Mutating a nanobody against a Loktanella DUF3572 protein

The target was a DUF3572 domain-containing protein from an unclassified Loktanella, possibly just one domain of it.

Target sequence: MTPEYAEIIALQALAHVVADQDLSAAFMGPNGLSAGDMRAGATDPAFLAALLEFLCQRDDWVMAFCDAHGHAYEVPMQARYSLPGNEEVSWT

Starting nanobody, numbered sequentially along the chain: EVQLVESGGGLVQAGESLRLSCAASGSSGVVLAMGWYRQPPGKQREGVAAIALLNKTEYAESVKGRFAISKANAKNTVYLQMNSLRPEDTAVYYCKVRVSRRFYWGQGTQVTVSS

Backbone model:
Amino acid sequence: MTPEYAEIIALQALAHVVADQDLSAAFMGPNGLSAGDMRAGATDPAFLAALLEFLCQRDDWVMAFCDAHGHAYEVPMQARYSLPGNEEVSWT
Amino acid sequence: EVQLVESGGGLVQAGESLRLSCAASGSSGVVLAMGWYRQPPGKQREGVAAIALLNKTEYAESVKGRFAISKANAKNTVYLQMNSLRPEDTAVYYCKVRVSRRFYWGQGTQVTVSS
Repeated sequence: MTPEYAEIIALQALAHVVADQDLSAAFMGPNGLSAGDMRAGATDPAFLAALLEFLCQRDDWVMAFCDAHGHAYEVPMQARYSLPGNEEVSWT
Repeated sequence: EVQLVESGGGLVQAGESLRLSCAASGSSGVVLAMGWYRQPPGKQREGVAAIALLNKTEYAESVKGRFAISKANAKNTVYLQMNSLRPEDTAVYYCKVRVSRRFYWGQGTQVTVSS
């Protein structure tokens, strides 16, 4: 998919996670994220990629998101790897 | 401007433990990763350990099983638990933080391990 479409999918996923108290707690708590961080992350492709990867950790989370937005179940992971400027930066 | 406050260095004997901490503040973007580099005497700076979103960790092979990196839930704070320390672990340890595509470095803290 195009990088532009991948950003649309990622932003839908961000809104989906923010709107669900259980999902937002599961994402934000372990990562030490604030509501401000969730807002700032909307323009950060590396953050959006991590959000999509989080959503893909469980099949039931993927299915609920995709069913609500009319996407095939492979779409979130495809978007994860299609995001612009998302090349890995080695820590070493 | 991102500010890093490091603590926990010192002088210990081989086989003992130390815990380093690093707190990041002043970020306008999301802190994507935090971790540690070290510079042994007369050697190049090398990566030690890092933790990123989704608790993804990386370790240098030389510290696997001895060092553990962790992150505080409510703060941009990273800890490095250093167990079974060896004289070759002697170095200045630097905190490193990633915000977006930028990296920020701490001033460093000395760790000295005597035999």

All structures and outcomes here are computed predictions that have not been tested experimentally.

The first step was E58N/F103W, and binding was predicted to be poorer than for the starting design. In the binder's CDR3, Phe103 had rested against the target's Val89 and Trp91, whereas the bulkier Trp103 met only Val89. Position 58, in CDR2, only grazed the target's Trp91 either way. The lost aromatic contact may have mattered, and the starting design stayed.

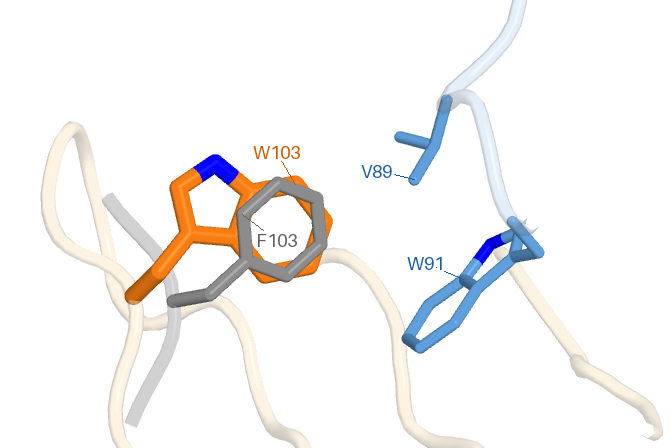
F103W beside the target's Val89 and Trp91, with the old side chain gray, the new one orange and target residues blue. In every panel, a dashed line is a polar contact in that particular model; the text goes by what most predictions agree on, which may be fewer bonds.

The L32I/L54K/S100W variant was predicted to bind far worse, and could not be placed reliably on the target. The binder's Leu54, in CDR2, had nestled against the target's Phe27, Glu53 and Phe54. Putting a charge between aromatic rings was a plausible cause, though the other mutations could have contributed.

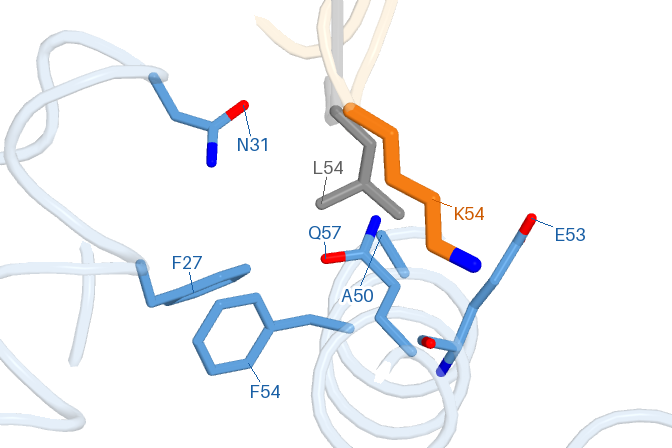
L54K overlaid on the earlier design's pose, near the target's Phe27, Asn31, Glu53 and Phe54.

Relative to the starting design, A33K/F103D made the predicted interaction stronger. In CDR1, Lys33 kept alanine's contact with the target's Trp91 and added a hydrogen bond to the backbone of its Val89. Lysine suits such a site, since its hydrocarbon stem can lie against a ring while its tip donates a hydrogen bond. Asp103 made no lasting contact, while the binder's Glu58 gained hydrogen bonds to the target's Ser90 and Thr92. Neither mutation could be credited alone, and both were carried forward in the new best design so far.

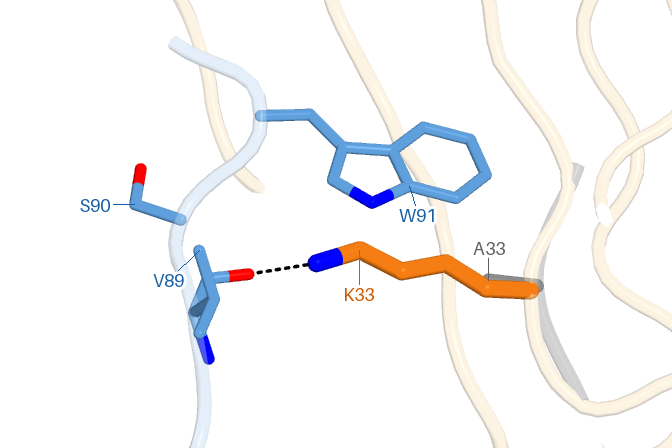
A33K with the target's Val89, Ser90 and Trp91.

Between the best design so far and V30I/K33R, the former was the better predicted binder by a wide margin. Ile30, in CDR1, touched the target's Asp37, Ala40 and Phe47 just as valine had. Arg33 stayed on the target's Trp91 but lost the bond to Val89, and the binder's Glu58 let go of the target's Ser90. This suggested that arginine's broader tip fitted the target's C-terminal tail less well.

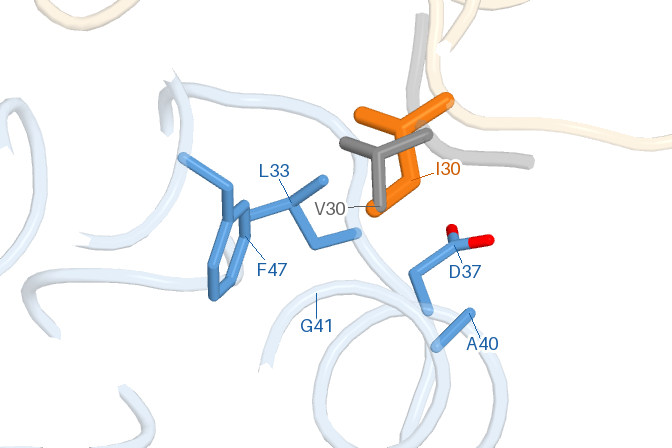
V30I with the target's Asp37, Ala40 and Phe47.

With L32Y/R98H/S100T, binding was expected to be much poorer. Tyr32, in CDR1, kept leucine's contacts with the target's Ala46 and Phe47 and even hydrogen bonded to its Asp44. In CDR3, His98 touched the target's Trp91 as arginine had, and position 100 still only brushed Asp44. The binder's Val30 lost the target's Ala40, perhaps a sign of crowding, but the contacts hardly explained so large a drop.

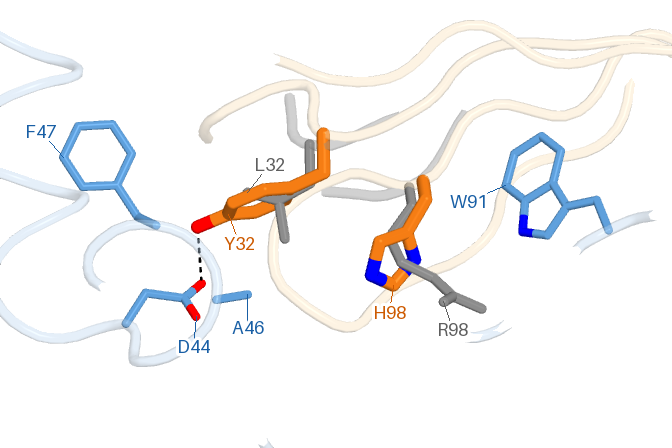
L32Y and R98H with the target's Asp44, Ala46, Phe47 and Trp91.

The L32Y/L54E/K56P variant bound far worse in the prediction, with no dependable pose. The binder's Lys56, in CDR2, had formed salt bridges with the target's Glu53 and Glu88, which proline cannot do. Glu54 also brought a negative charge to a largely hydrophobic site beside the target's Glu53. Either change, or the bulk of Tyr32, could have been responsible.

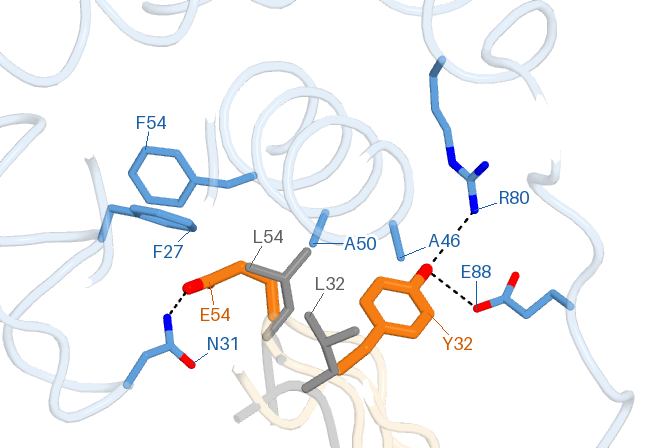
L54E and L32Y with target residues including Phe27, Asn31, Ala46 and Phe54.

Compared with the best design so far, K33R/E58L made the modelled interaction much weaker. The binder's Glu58 had been hydrogen bonding along the target's Ser90, Trp91 and Thr92, whereas Leu58 could only lean against Val89, Ser90 and Trp91. Arg33 found backbone bonds to the target's Ser90 and Thr92, but it left Trp91, as did the binder's Ala50 and Lys96. The new bonds apparently did not repay those losses.

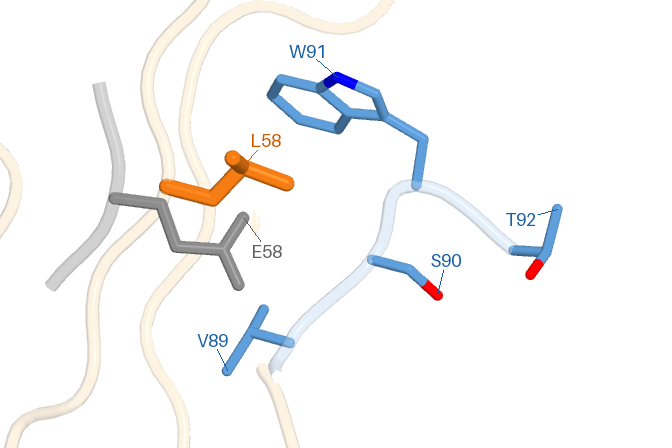
E58L with the target's Val89, Ser90, Trp91 and Thr92.

Set against S28T/K33F/V99I, the best design so far was predicted to bind far better. Phe33 lost lysine's hold on the target's Val89 and Trp91 and merely skimmed Ser90, while the binder's Glu58 also lost its bond to Ser90. Neither Thr28 nor Ile99 made a lasting contact. A rigid ring seemed a poor substitute for lysine's flexible chain and polar tip.

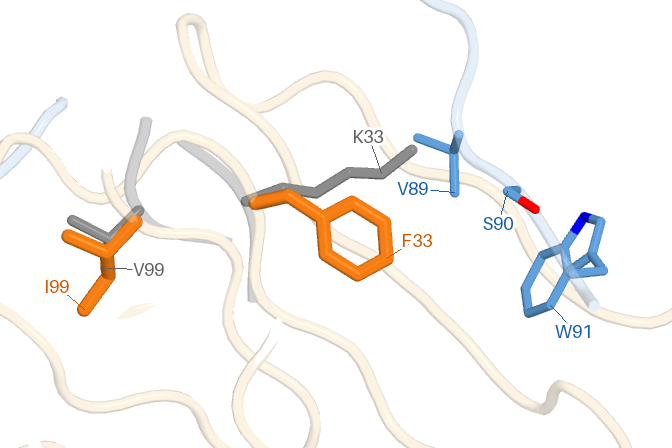
K33F and V99I, shown with the target's Val89, Ser90 and Trp91.

With K33A/R101K/D103F, binding was likely to be poorer. This restored the starting residues at binder positions 33 and 103. Both touched the target's Trp91, but the bond to Val89 was gone, and Lys101 lost arginine's faint contact with the target's Pro45. The result supported the Lys33 and Asp103 pairing without separating their roles.

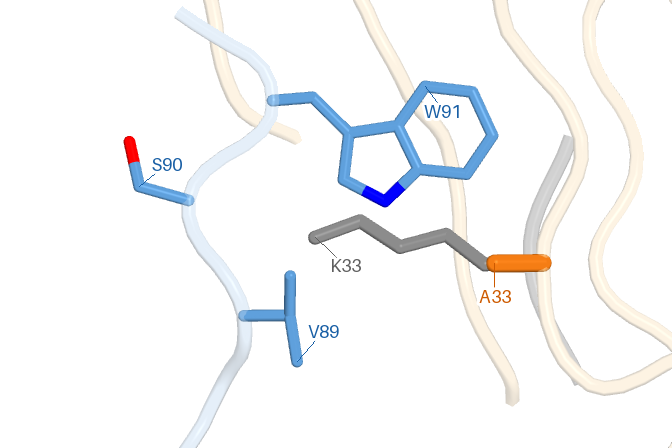
K33A with the target's Val89, Ser90 and Trp91.

The L32I/Y59Q variant was predicted to bind about as well as the best design so far. Ile32 sat against the target's Ala46 and Phe47 as leucine had, and binder position 59 remained at the fringe, near the target's Thr92. The site seemed to accept either aliphatic side chain, but with no gain, neither mutation was kept at this step.

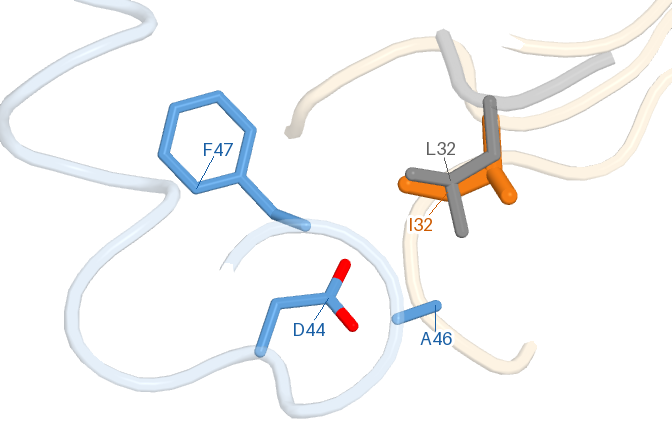
L32I with the target's Asp44, Ala46 and Phe47.

Relative to the best design so far, L32Y/R101F greatly weakened the predicted interaction, leaving no credible pose. The binder's Arg101 had only grazed the target's Pro45, so suspicion fell mainly on Tyr32. It had now appeared in three much poorer variants, always with other mutations, which suggested too little room for a ring beside the target's Ala46 and Phe47.

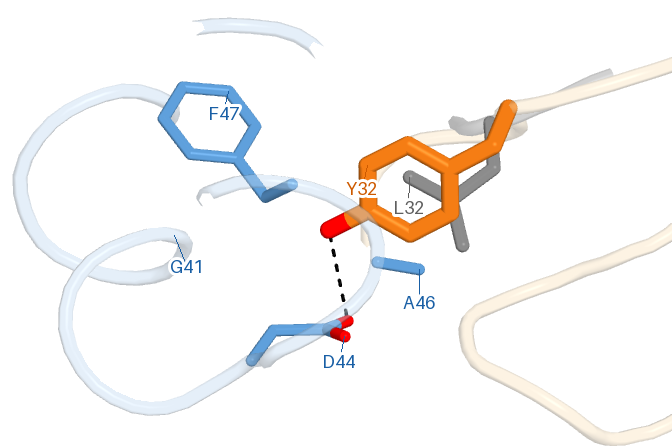
L32Y with the target's Gly41, Asp44, Ala46 and Phe47.

Of S28Y/R98I/S100H and the best design so far, the latter was the better predicted binder. His100 gained a hydrogen bond to the target's Asp44, Ile98 stayed on its Trp91, and Tyr28 made no lasting contact. Meanwhile, the binder's Lys33 lost its bond to the target's Val89, and Val30 lost the target's Ala40. Gains at the edge may have come at the expense of the existing fit.

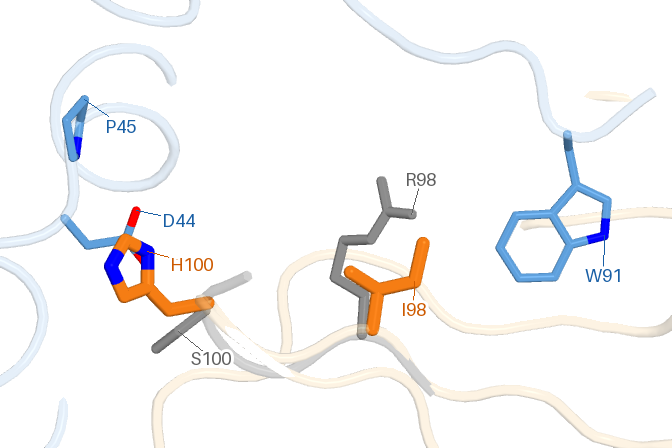
S100H and R98I with the target's Asp44, Pro45 and Trp91.

With S28Y/L32N/E58Y, binding was expected to be poorer. Asn32 exchanged hydrophobic contact with the target's Ala46 and Phe47 for a hydrogen bond to its Asp44. Tyr58 lay against the target's Trp91 without glutamate's hydrogen bonds, and the binder's Lys33 and Tyr37 no longer packed against that ring. Tyr28 again had no steady partner. Positions 32 and 58 each seemed to have lost the chemistry that suited them.

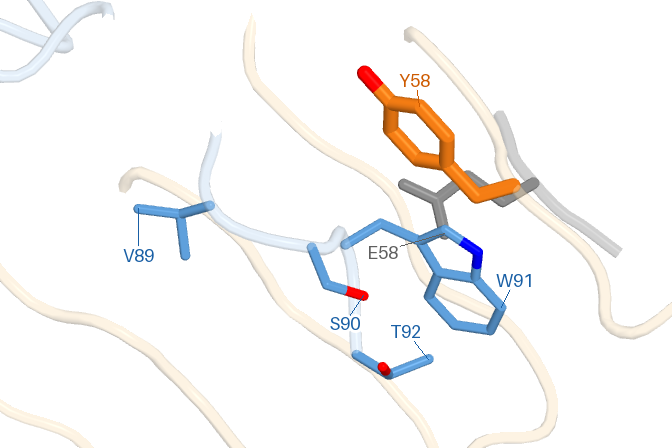
E58Y with the target's Val89, Ser90, Trp91 and Thr92.

The L53I/N55G/Y59V variant was predicted to bind much worse. In CDR2, Ile53 kept leucine's contact with the target's Asn31 but lost its Ala50, and the neighboring Leu54 lost its backbone hydrogen bond to Asn31. Gly55 gave up a light touch on the target's Pro30 and Asn31, while position 59 stayed peripheral. Isoleucine's branching close to the backbone, or glycine's flexibility, may have unsettled the loop.

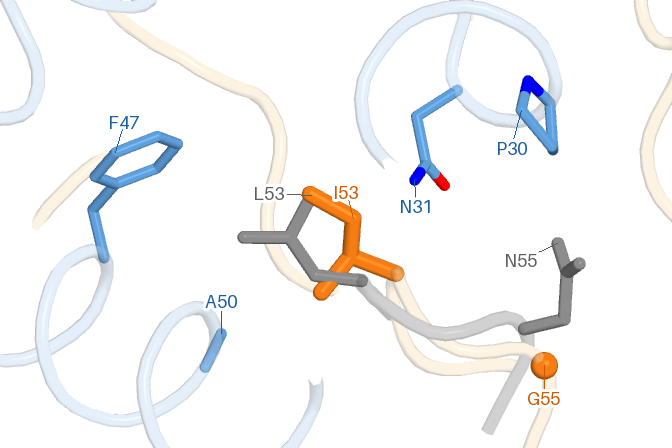
L53I and N55G with the target's Pro30, Asn31, Phe47 and Ala50.

Against the best design so far, L53Y/L54F/N55S made the computed interaction far weaker, and no convincing pose emerged. The binder's two leucines had fitted against the target's Phe27, Asn31, Ala50 and Phe54. Two aromatic rings may have been too bulky there, so hydrophobicity alone did not seem to be enough.

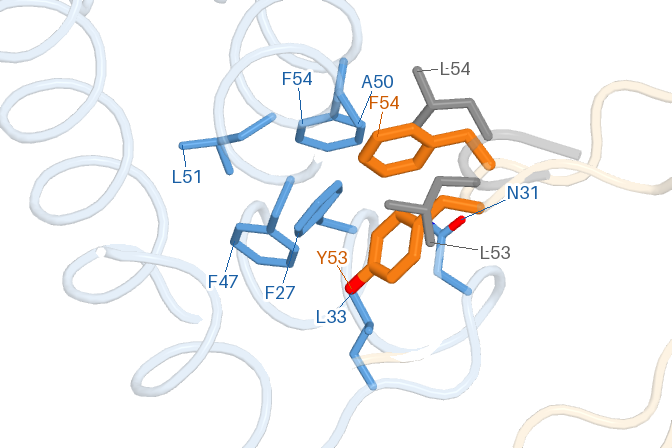
L54F and L53Y overlaid on the earlier design's pose, near the target's Phe27, Asn31, Ala50 and Phe54.

Between V30P/L32I/T57I and the best design so far, the variant was the better predicted binder. The binder's Pro30 kept valine's contacts with the target's Asp37, Ala40 and Phe47 and added Gly41. Ile32 held the target's Ala46 and Phe47, and Ile57 had no lasting contact. The binder's Arg101 now bonded to the backbone of the target's Thr43 and rested on Pro45, although Glu58 lost its bonds to the target's Thr92. Proline's compact, rigid ring may have suited this helical surface, but its effect was not isolated. All three mutations were carried forward.

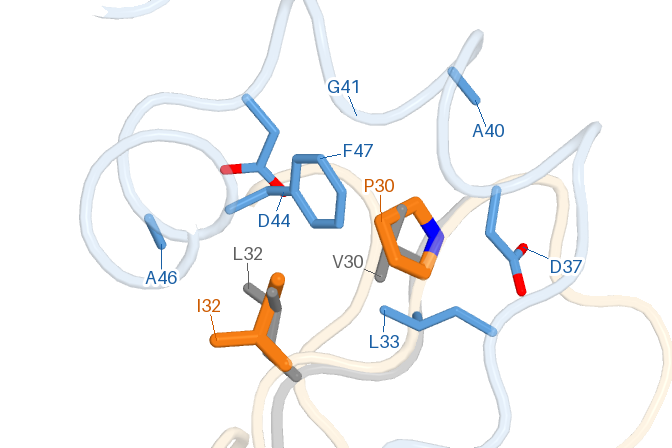
V30P and L32I with the target's Asp37, Ala40, Gly41, Ala46 and Phe47.

With K33R/L54A/Y59G, binding was predicted to be far poorer than for this new best design so far, and no reliable pose was found. Alanine was probably too short to fill the space that the binder's Leu54 occupied by the target's Phe27, Ala50 and Phe54. However, Arg33 had also appeared only in much poorer variants, so the cause remained uncertain.

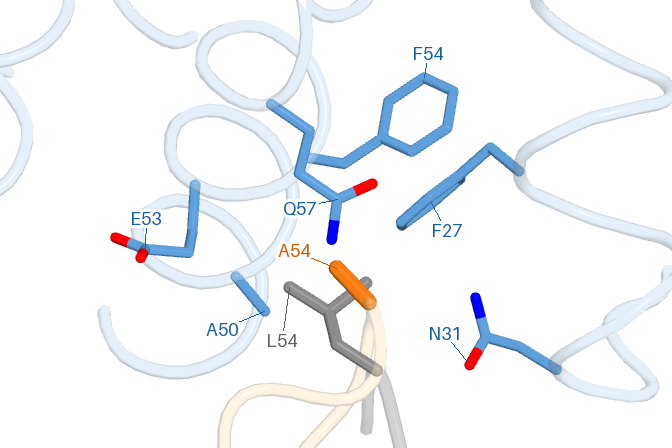
L54A with the target's Phe27, Asn31, Ala50, Glu53 and Phe54.

The G29T/P30Q/K96V variant was also predicted to bind far worse, without a trustworthy pose. Thr29 added bulk near the target's Asp37 and Ala40, and Gln30 put a long polar side chain where proline had met the target's Phe47. In CDR3, Val96 shortened a side chain that had lain against the target's Trp91. Any of these could have spoiled the fit.

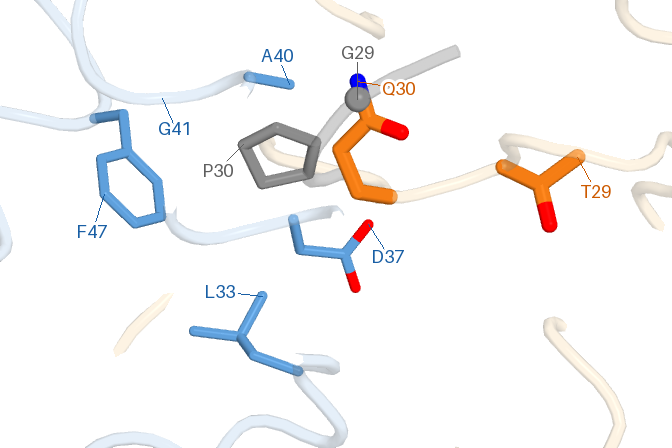
P30Q and G29T with the target's Asp37, Ala40, Gly41 and Phe47.

The best design overall therefore carried V30P/L32I/A33K/T57I/F103D. It was predicted to bind far better than the starting design, with a confidently modelled interface.

Final sequence: EVQLVESGGGLVQAGESLRLSCAASGSSGPVIKMGWYRQPPGKQREGVAAIALLNKIEYAESVKGRFAISKANAKNTVYLQMNSLRPEDTAVYYCKVRVSRRDYWGQGTQVTVSS

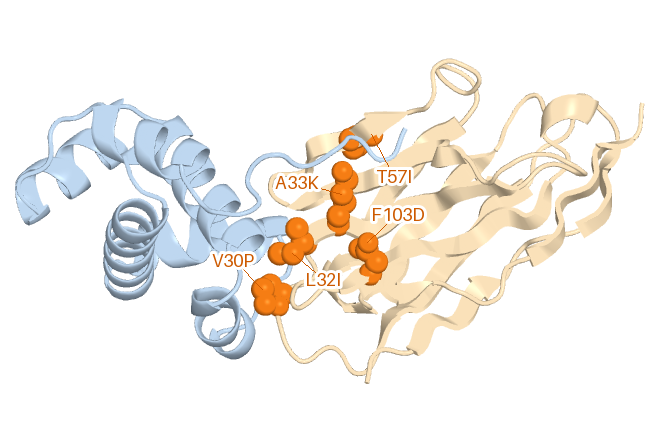
The whole final complex, with the target pale blue, the binder pale orange and the side chains that differ from the start as orange spheres.

Since mutations always came in groups, the preferences at individual positions are inferences. Against the target's helices, the predictions favored compact nonpolar side chains: proline at binder position 30, by the target's Ala40, Gly41 and Phe47, and leucine or isoleucine at 32, by its Ala46 and Phe47. They also favored the binder's Leu53 and Leu54 against the target's Phe27, Asn31, Ala50 and Phe54, with Lys56 pairing with the target's Glu53.

At the target's tail, the predictions favored surrounding Trp91 with the binder's Lys33, Tyr37, Ala50 and Lys96, while Glu58 supplied hydrogen bonds to the target's Ser90 and the Trp91 backbone. The bond from Lys33 to the target's Val89 was absent from the final model, so it did not appear essential. On the binder, the changes to avoid were tyrosine or asparagine at 32, arginine or phenylalanine at 33, charged, aromatic or very small residues at 54, and hydrophobic replacements for Glu58. Extra hydrogen bonds to the target's Asp44 never came with better predicted binding.